The starting design is a 65-residue minibinder with three helices, and its target is a rubrerythrin diiron-binding domain-containing protein from Eubacteriales.

Target sequence: MCESQEKYQYVDEAPYPPVQVCGRNQDYAIAILGNIGACNSEMSAIALYFYNSIILGESYEEVGRIFHKISMVEMHHLNIFGRLSEMLGAEPRLWSVNRGRFTYWTPKCNNYPRKIDSLLKNAYKGELDAIDKYTKQLSWIEDEHIRANLERIILDEKCHLKIFESLYEKYCE

Starting binder: MSEFFDEDFEAFFEEFKEALKALPDDPDSPELADELLALVYRFYDRLTAYLGSSTEGFNKWINEN

Co-folded model of the target and the binder:
Amino acid sequence: MCESQEKYQYVDEAPYPPVQVCGRNQDYAIAILGNIGACNSEMSAIALYFYNSIILGESYEEVGRIFHKISMVEMHHLNIFGRLSEMLGAEPRLWSVNRGRFTYWTPKCNNYPRKIDSLLKNAYKGELDAIDKYTKQLSWIEDEHIRANLERIILDEKCHLKIFESLYEKYCE
Amino acid sequence: MSEFFDEDFEAFFEEFKEALKALPDDPDSPELADELLALVYRFYDRLTAYLGSSTEGFNKWINEN
């Protein structure tokens, strides 16, 4: 590790809890499936951050690498939600339930800005929207295992907020 | 990419990029969604296997590199 470089925290230090559920539950399955394949979802974050890593990779190499690493964290979250959804009784495909119908995820869920200030603002808003969504799920989901996983994932999203704030200050102010 | 990935992972990454190019190009197709998810899981599974097979190995690596 280079001691002279700024070090970012991409994931919280707390261990991830076991991926478990108390039992099958259709309402929980629908909610958690939406974390995989709705427009506000881990898949949208993965796609956006991978795109950002490419767009910024030559002009802002540090920021591009950071987005690439954050996209990998979001893949870990996708895996957790996929396993939870399957245990809850849903098929963990890239879809969500809207008014009783499955809707497949589409890349049209994202905006794809090209300038660093817009990319960072867009990513920051996405992290806030994810935290808000998971916090709302915590308001009514009672399964202790699902709750522990949501709380732990929120900690990672807060790490990402701090990263994006620091990058915005460094490159855009 | 980082030099901490070996030749076998780099070869896999090139395969992954070629598979992305082969995805259906209709953004609304169910086939695109299904194939993309499968590719993401292939990448994730390969990465975690490379880093020592546990999410703890991944998490330690991600913060240290």
């Amino acid at each position: 590790m280079c001691e002279s470089q700024e070090k970012y925290q991409y994931v919280d230090e707390a261990p991830y809890p076991p991926v478990q559920v108390c039992g099958r539950n259709q309402d929980y399955a629908i909610a958690i499936l939406g974390n995989i394949g709705a427009c506000n979802s881990e898949m949208s974050a993965i796609a956006l951050y991978f795109y950002n890593s490419i767009i910024l990779g030559e002009s802002y190499e540090e920021v591009g690498r950071i987005f690439h690493k954050i996209s990998m964290v979001e893949m870990h979250h996708l895996n957790i939600f996929g396993r939870l959804s399957e245990m809850l009784g849903a098929e963990p495909r890239l879809w969500s339930v809207n008014r009783g119908r499955f809707t497949y995820w589409t890349p049209k869920c994202n905006n794809y800005p090209r300038k660093i200030d817009s990319l960072l603002k867009n990513a920051y808003k996405g992290e806030l929207d994810a935290i808000d969504k998971y916090t709302k799920q915590l308001s009514w989901i009672e399964d202790e295992h699902i709750r522990a996983n949501l709380e732990r994932i929120i900690l990672d999203e807060k790490c990402h907020l701090k990263i994006f704030e620091s990058l915005y200050e460094k490159y855009c102010e | 990419m980082s030099e901490f990935f070996d030749e076998d992972f780099e070869a896999f990454f090139e395969e992954f990029k070629e598979a992305l190019k082969a995805l259906p190009d209709d953004p609304d197709s169910p086939e695109l969604a299904d194939e993309l998810l499968a590719l993401v899981y292939r990448f994730y599974d390969r990465l975690t296997a490379y880093l020592g097979s546990s999410t703890e190995g991944f998490n330690k690596w991600i913060n240290e590199n």

The binder's second helix lies along a largely nonpolar strip of the target that includes M43, M75, L94 and W105. Its third helix meets target K69, M72 and the loop around Y10. All structures and outcomes here are computed, and no binding was measured. Each mutant is made from the incumbent, the best design up to that point, and compared with it.

## Mutant 1

What follows from L to F at position 36, L to W at position 37 and L to E at position 47? Binder L36 touches target M43 and W105, L37 touches R93 and L94, and L47 touches M72.

Prediction: The mutant comes out behind, and the starting design stays. The model cannot place it reliably. Crowding by two larger rings or a charge beside a methionine could be responsible.

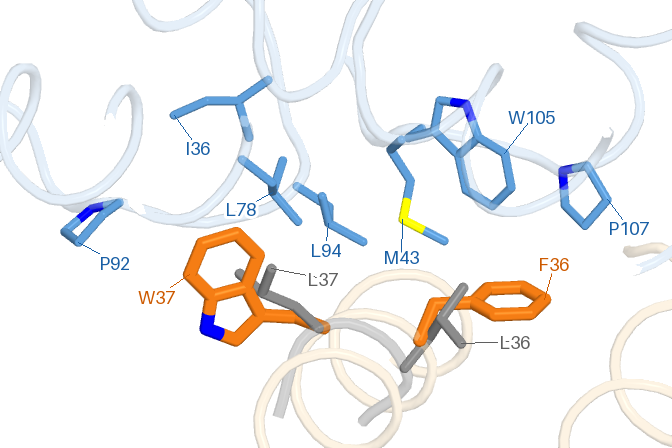
L to W at position 37 and L to F at position 36, with old side chains gray, new ones orange, and target residues including M43, L94 and W105 blue. These views use one predicted model apiece and draw its polar contacts as dashes; the text counts only contacts that most of the models share.

## Mutant 2

How does the binder fare with L to E at position 37 and Y to L at position 41? Binder L37 rests against target R93 and L94, while Y41 contacts target L78 and N79 and hydrogen bonds to the L78 backbone.

Prediction: Predicted affinity is lower, so neither change is kept. The placement is uncertain, but burying a carboxylate near target L94 may cost more than nearby R93 can repay.

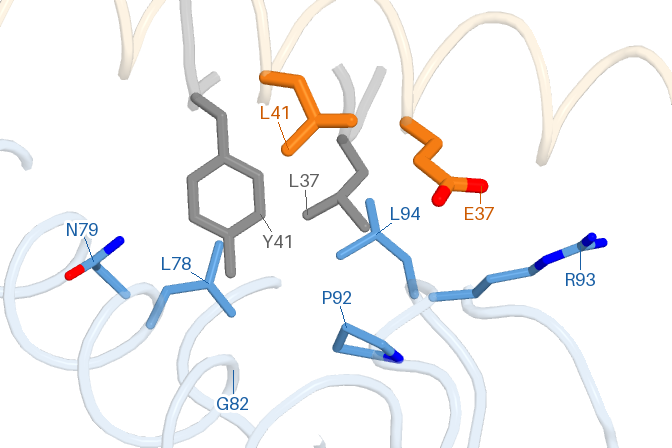
L to E at position 37 and Y to L at position 41, near target L78, N79, R93 and L94.

## Mutant 3

What about L to Q at position 36 with F to V at position 58? Binder L36 sits against target M43 and W105, and F58, in the third helix, covers target M72 and V73.

Prediction: This pair is expected to bind far more weakly and is dropped. No dependable arrangement emerges. Both changes remove nonpolar surface from the interface, so either could be costly.

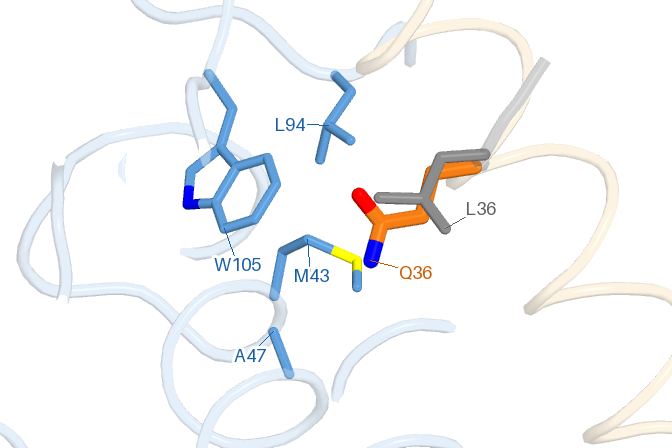
L to Q at position 36, overlaid on the earlier design's pose beside target M43 and W105.

## Mutant 4

What happens with F to E at position 13, P to F at position 24 and Y to H at position 44? Binder F13 and P24, in the first helix, have no consistent partners on the target. Binder Y44 meets target M75, H76 and N79, hydrogen bonding to H76.

Prediction: The mutant comes out far ahead and becomes the incumbent. Binder E13 contacts target F50 and hydrogen bonds to H68, F24 lies against target P107 and Y112, and H44 keeps the tyrosine's partners. Binder F12 also gains target M75, and F16 gains I46 and A47, while the binder's P27 and D28 lose contacts, including a salt bridge to target K108. Recruiting the first helix plausibly explains the gain, though no single change can be credited.

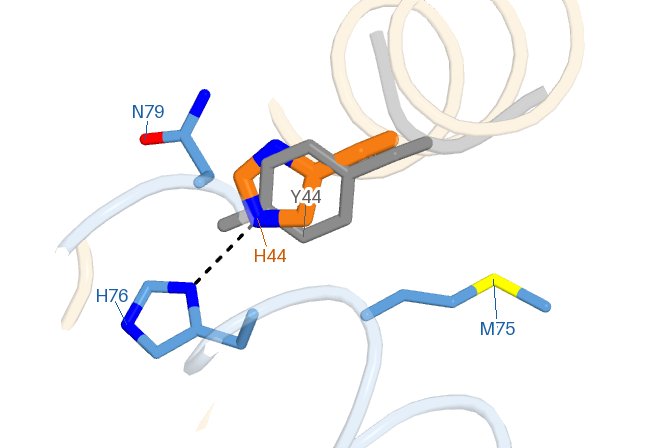
Y to H at position 44, with target M75, H76 and N79.

## Mutant 5

Where do L to K at position 23, L to I at position 37 and F to N at position 43 lead? Binder L23 touches target W105 and P107, L37 touches L78, R93 and L94, and F43 covers M72 and M75.

Prediction: Predicted affinity is much lower, and mutant 4 stays. Binder I37 keeps the same partners, but K23 disengages and N43 only grazes target M75. The first helix also loses target I46 and A47. The two polar replacements seem the likelier cause.

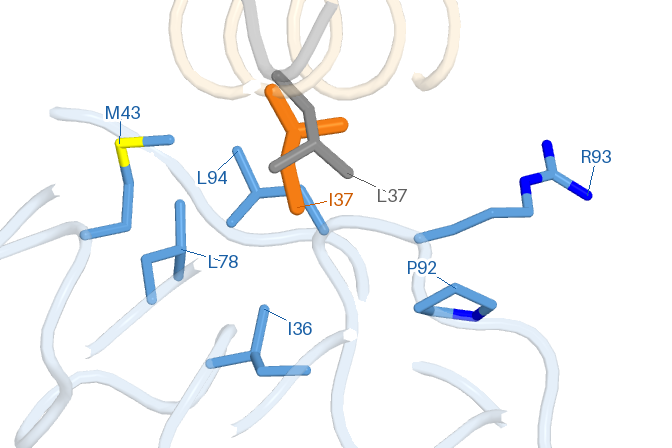
L to I at position 37, among target L78, R93 and L94.

## Mutant 6

What is the effect of F to W at position 12 and N to V at position 59? Binder F12 leans on target M75, and N59 on target V11 and Y16.

Prediction: The mutant is predicted to bind more tightly and takes over as incumbent. Both new residues keep their predecessors' partners. Binder K17 gains target I54 and Y41 gains L78, while F16 loses A47 and V40 loses L78. Valine may suit its nonpolar neighbours better than an amide does, or the larger ring may cover the methionine better.

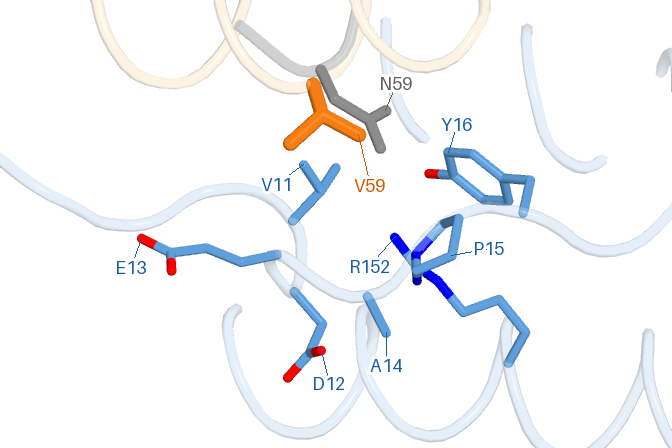
N to V at position 59, beside the target loop from V11 to Y16.

## Mutant 7

How do F to I at position 16 and A to M at position 33 play out? Binder F16 contacts target I46 and F50, and A33 sits against target L94 and Y104.

Prediction: The pair falls far behind and is discarded. Binder I16 retains only target F50, and M33 trades target L94 for W105. Binder L37 and Y41 both lose target L78, suggesting that methionine displaces the second helix, although the missing ring may matter too.

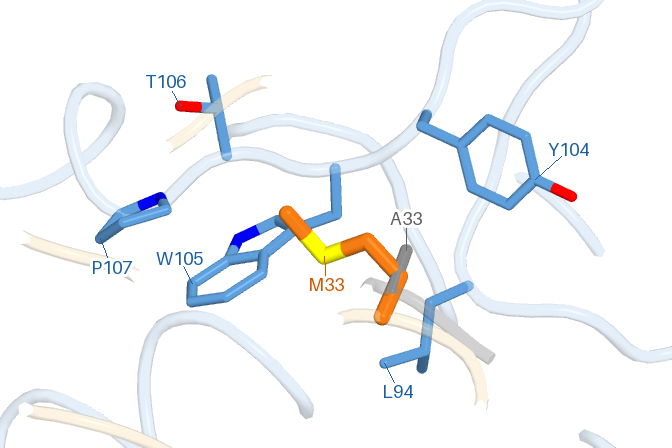
A to M at position 33, with target L94, Y104 and W105.

## Mutant 8

What comes of F to H at position 5, A to Y at position 33 and E to A at position 64? Binder F5 touches target M72, A33 touches L94 and Y104, and E64 skims K7 and K69.

Prediction: Binding is modelled as far weaker, leaving mutant 6 in place. Binder Y33 adds target W105 and T106, hydrogen bonding to the W105 backbone, and the A64 backbone bonds to target K69. However, binder H5 leaves target M72, L23 loses W105, Y41 loses L78 and N65 loses its K69 bond. As in mutant 7, bulk at position 33 may disturb the surrounding fit.

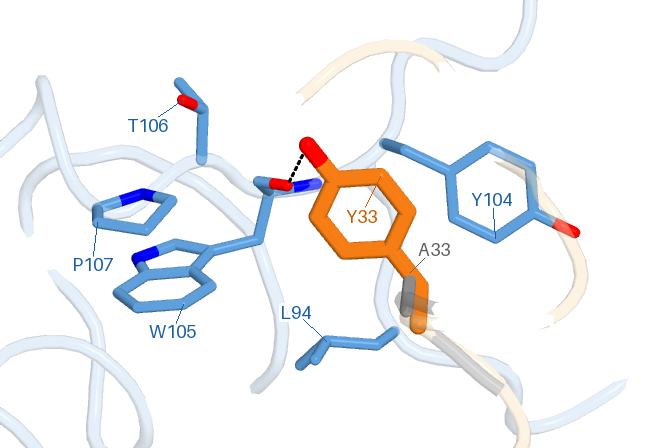
A to Y at position 33, with target L94, Y104, W105 and T106.

## Mutant 9

What do L to F at position 36, E to N at position 64 and N to Q at position 65 do? Binder L36 meets target M43 and W105, E64 brushes K7 and K69, and the N65 backbone hydrogen bonds to K69.

Prediction: Predicted affinity is about the same, so the incumbent stands. Binder F36 keeps both partners, N64 hydrogen bonds to target K7, and Q65 retains its K69 bond while I62 loses its own. Position 36 appears to accept another hydrophobic side chain.

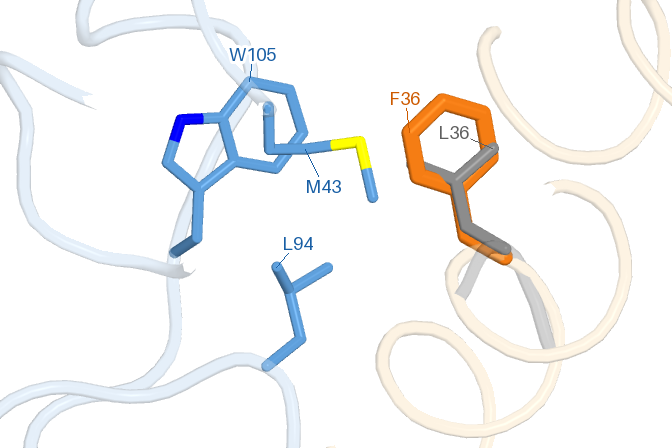
L to F at position 36, near target M43, L94 and W105.

## Mutant 10

How does the interface respond to L to E at position 36 and Y to T at position 41? Binder L36 lies against target M43 and W105, and Y41 against target L78.

Prediction: The mutant comes out far behind and is set aside. Its position on the target is unresolved, but a charge between methionine and tryptophan would probably shed water without finding a compensating partner.

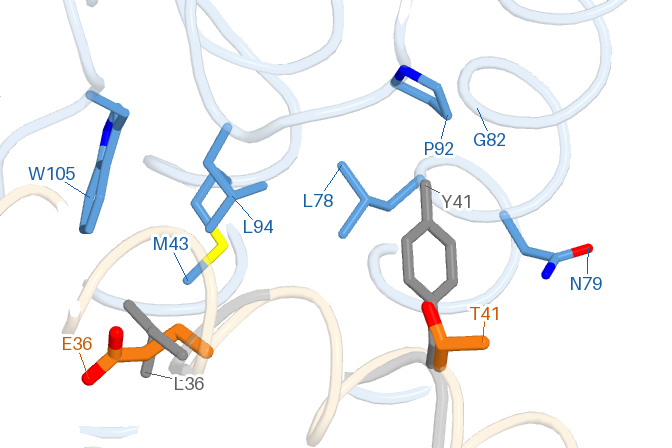
L to E at position 36 and Y to T at position 41, with target M43, L78 and W105.

## Mutant 11

What results from Y to L at position 41 and H to D at position 44? Binder Y41 touches target L78, and H44 contacts target H76 and N79, hydrogen bonding to H76.

Prediction: The mutant is roughly level with the incumbent, which stays. Binder L41 shifts to target N79, and D44 hydrogen bonds to both H76 and N79. This polar patch seems to accept different hydrogen-bonding groups, with no evident reward for the extra bond.

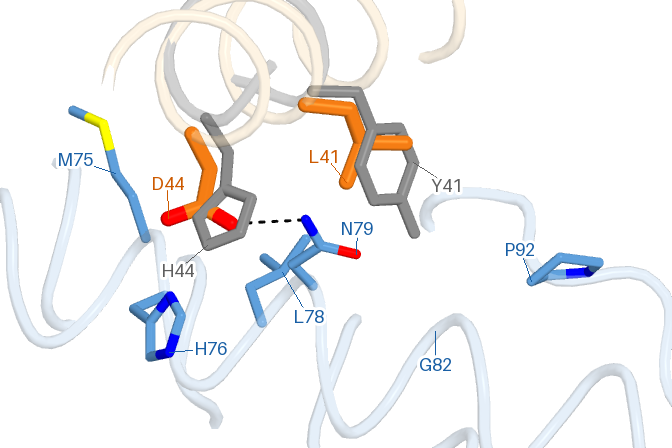
H to D at position 44 and Y to L at position 41, near target H76, L78 and N79.

## Mutant 12

What about F to Q at position 24 and W to E at position 61? Binder F24 rests on target P107 and Y112, and W61 on target M72.

Prediction: Computed affinity is far lower, and neither change carries forward. Binder Q24 keeps only target P107, while E61 leaves M72 and just brushes K69. Binder F16 and I62 lose contacts too. Removing aromatic cover at two separate sites likely loosens the interface.

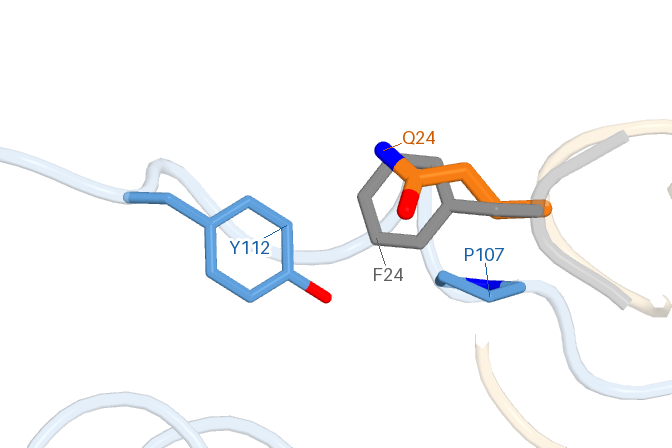
F to Q at position 24, beside target P107 and Y112.

## Mutant 13

How do F to M at position 24, V to M at position 40 and F to M at position 43 fare? Binder F24 meets target P107 and Y112, V40 meets M43 and M75, and F43 meets M72 and M75.

Prediction: The mutant is predicted to bind more weakly, so mutant 6 remains. Binder M40 adds target I46 and L78, but M24 loses Y112 and the binder's M43 only skims target M75. Flexible methionines may be poor substitutes for broad, rigid rings.

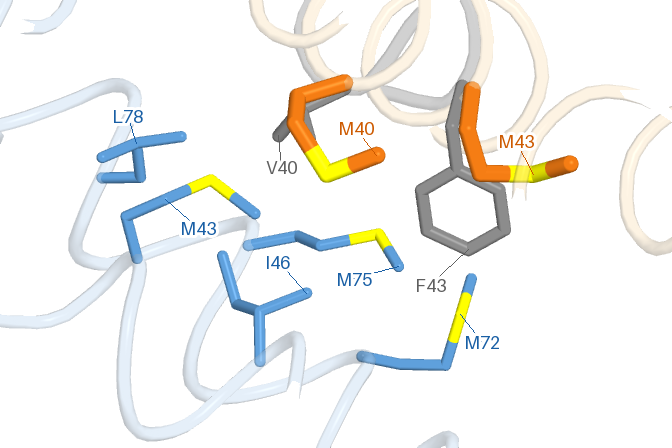
V to M at position 40 and F to M at position 43, with target M43, I46, M72, M75 and L78.

## Mutant 14

What follows from P to R at position 27 and L to N at position 36? Binder P27, in a loop, lightly contacts target W105, T106 and K108, while L36 nestles against target M43 and W105.

Prediction: The pair lands far behind and is not kept. Its contacts cannot be read reliably. Arginine may contribute, but the result echoes the other mutants with a polar residue at position 36.

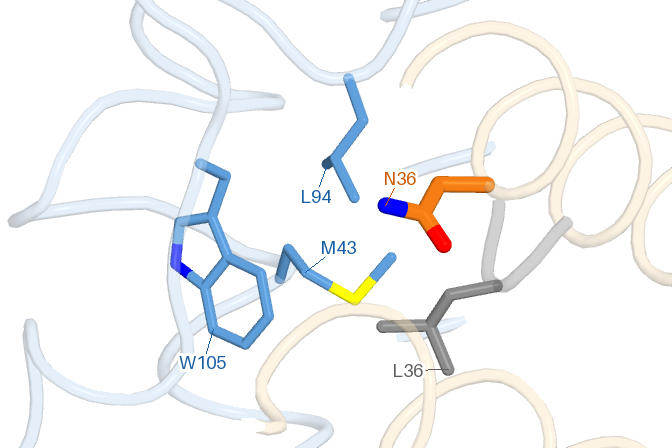
L to N at position 36, overlaid on the earlier design's pose near target M43, L94 and W105.

## Mutant 15

What happens with L to W at position 20 and L to K at position 23? Binder L20 touches target A47 and W105, and L23 touches W105 and P107.

Prediction: Predicted affinity hardly moves, and the incumbent holds. Binder W20 reaches target P107 and Y112, hydrogen bonding to Y112, while K23 contacts P107 and bonds to the W105 backbone. Losses elsewhere, including binder L36's contact with target M43, may offset these gains. Lysine disengages in mutant 5, so its role seems to depend on context.

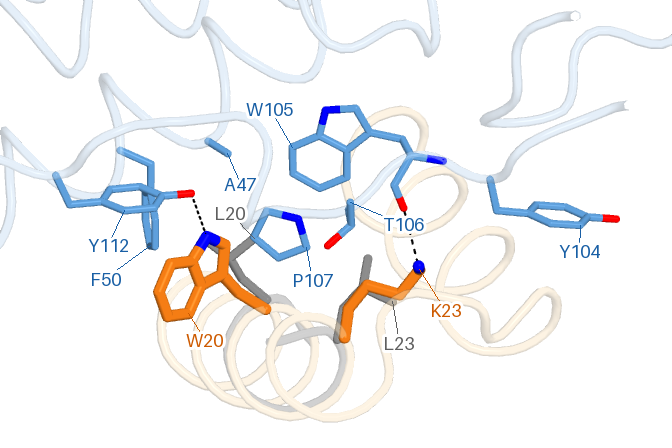
L to W at position 20 and L to K at position 23, with target W105, P107 and Y112.

## Mutant 16

Where do L to M at position 20 and Y to L at position 41 lead? Binder L20 contacts target A47 and W105, and Y41 contacts target L78.

Prediction: The result is essentially a tie, and the incumbent is retained. Binder M20 adds target P107, L41 moves to target N79, and F16 loses target I46. Both changed positions appear to allow some variety.

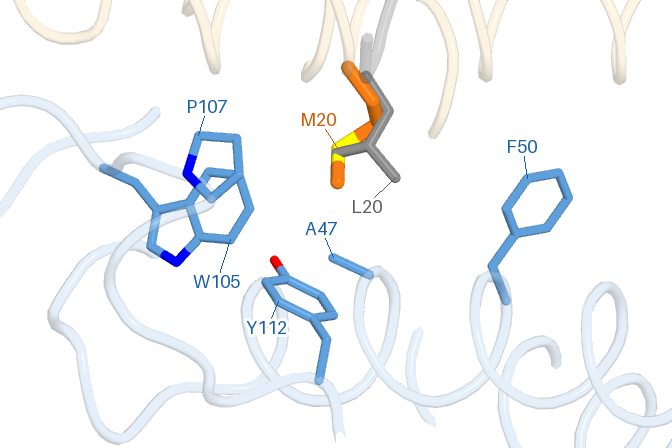
L to M at position 20, near target A47, W105 and P107.

## What the predictions favor

The best design is mutant 6, far ahead of the start in the prediction. It carries F to W at position 12, F to E at position 13, P to F at position 24, Y to H at position 44 and N to V at position 59.

Final binder: MSEFFDEDFEAWEEEFKEALKALFDDPDSPELADELLALVYRFHDRLTAYLGSSTEGFVKWINEN

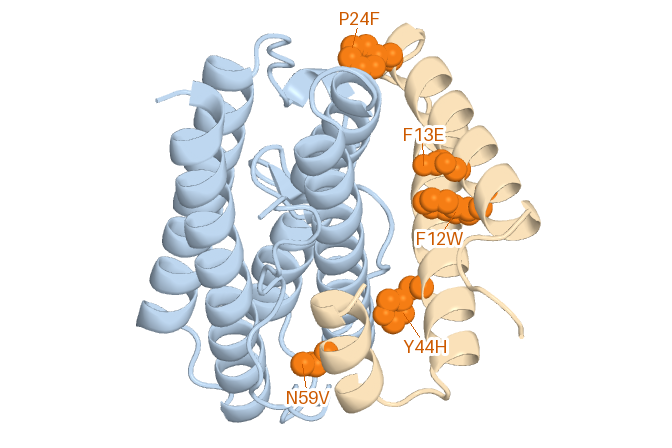
The whole final complex, with the target pale blue, the binder pale orange and side chains that differ from the start as orange spheres.

The predictions favor a broad, mostly hydrophobic interface involving all three helices, although preferences at single positions are inferred from grouped changes. In the first helix, they favor aromatic F16 against target I46 and F50, and F24 against target P107 and Y112. In the second, they favor a small residue at position 33, leucine or phenylalanine at 36 against target M43 and W105, and leucine at 37. Binder W12, F43 and W61 supply rings over target M72 and M75, while F58, V59 and I62 give the third helix its nonpolar face.

Position 44 suits a hydrogen-bonding partner for target H76, and positions 20 and 41 leave room for variation. The predictions argue against polar residues at 36, bulk at 33 and giving up the rings at 24 and 43, even when a mutant gains contacts elsewhere.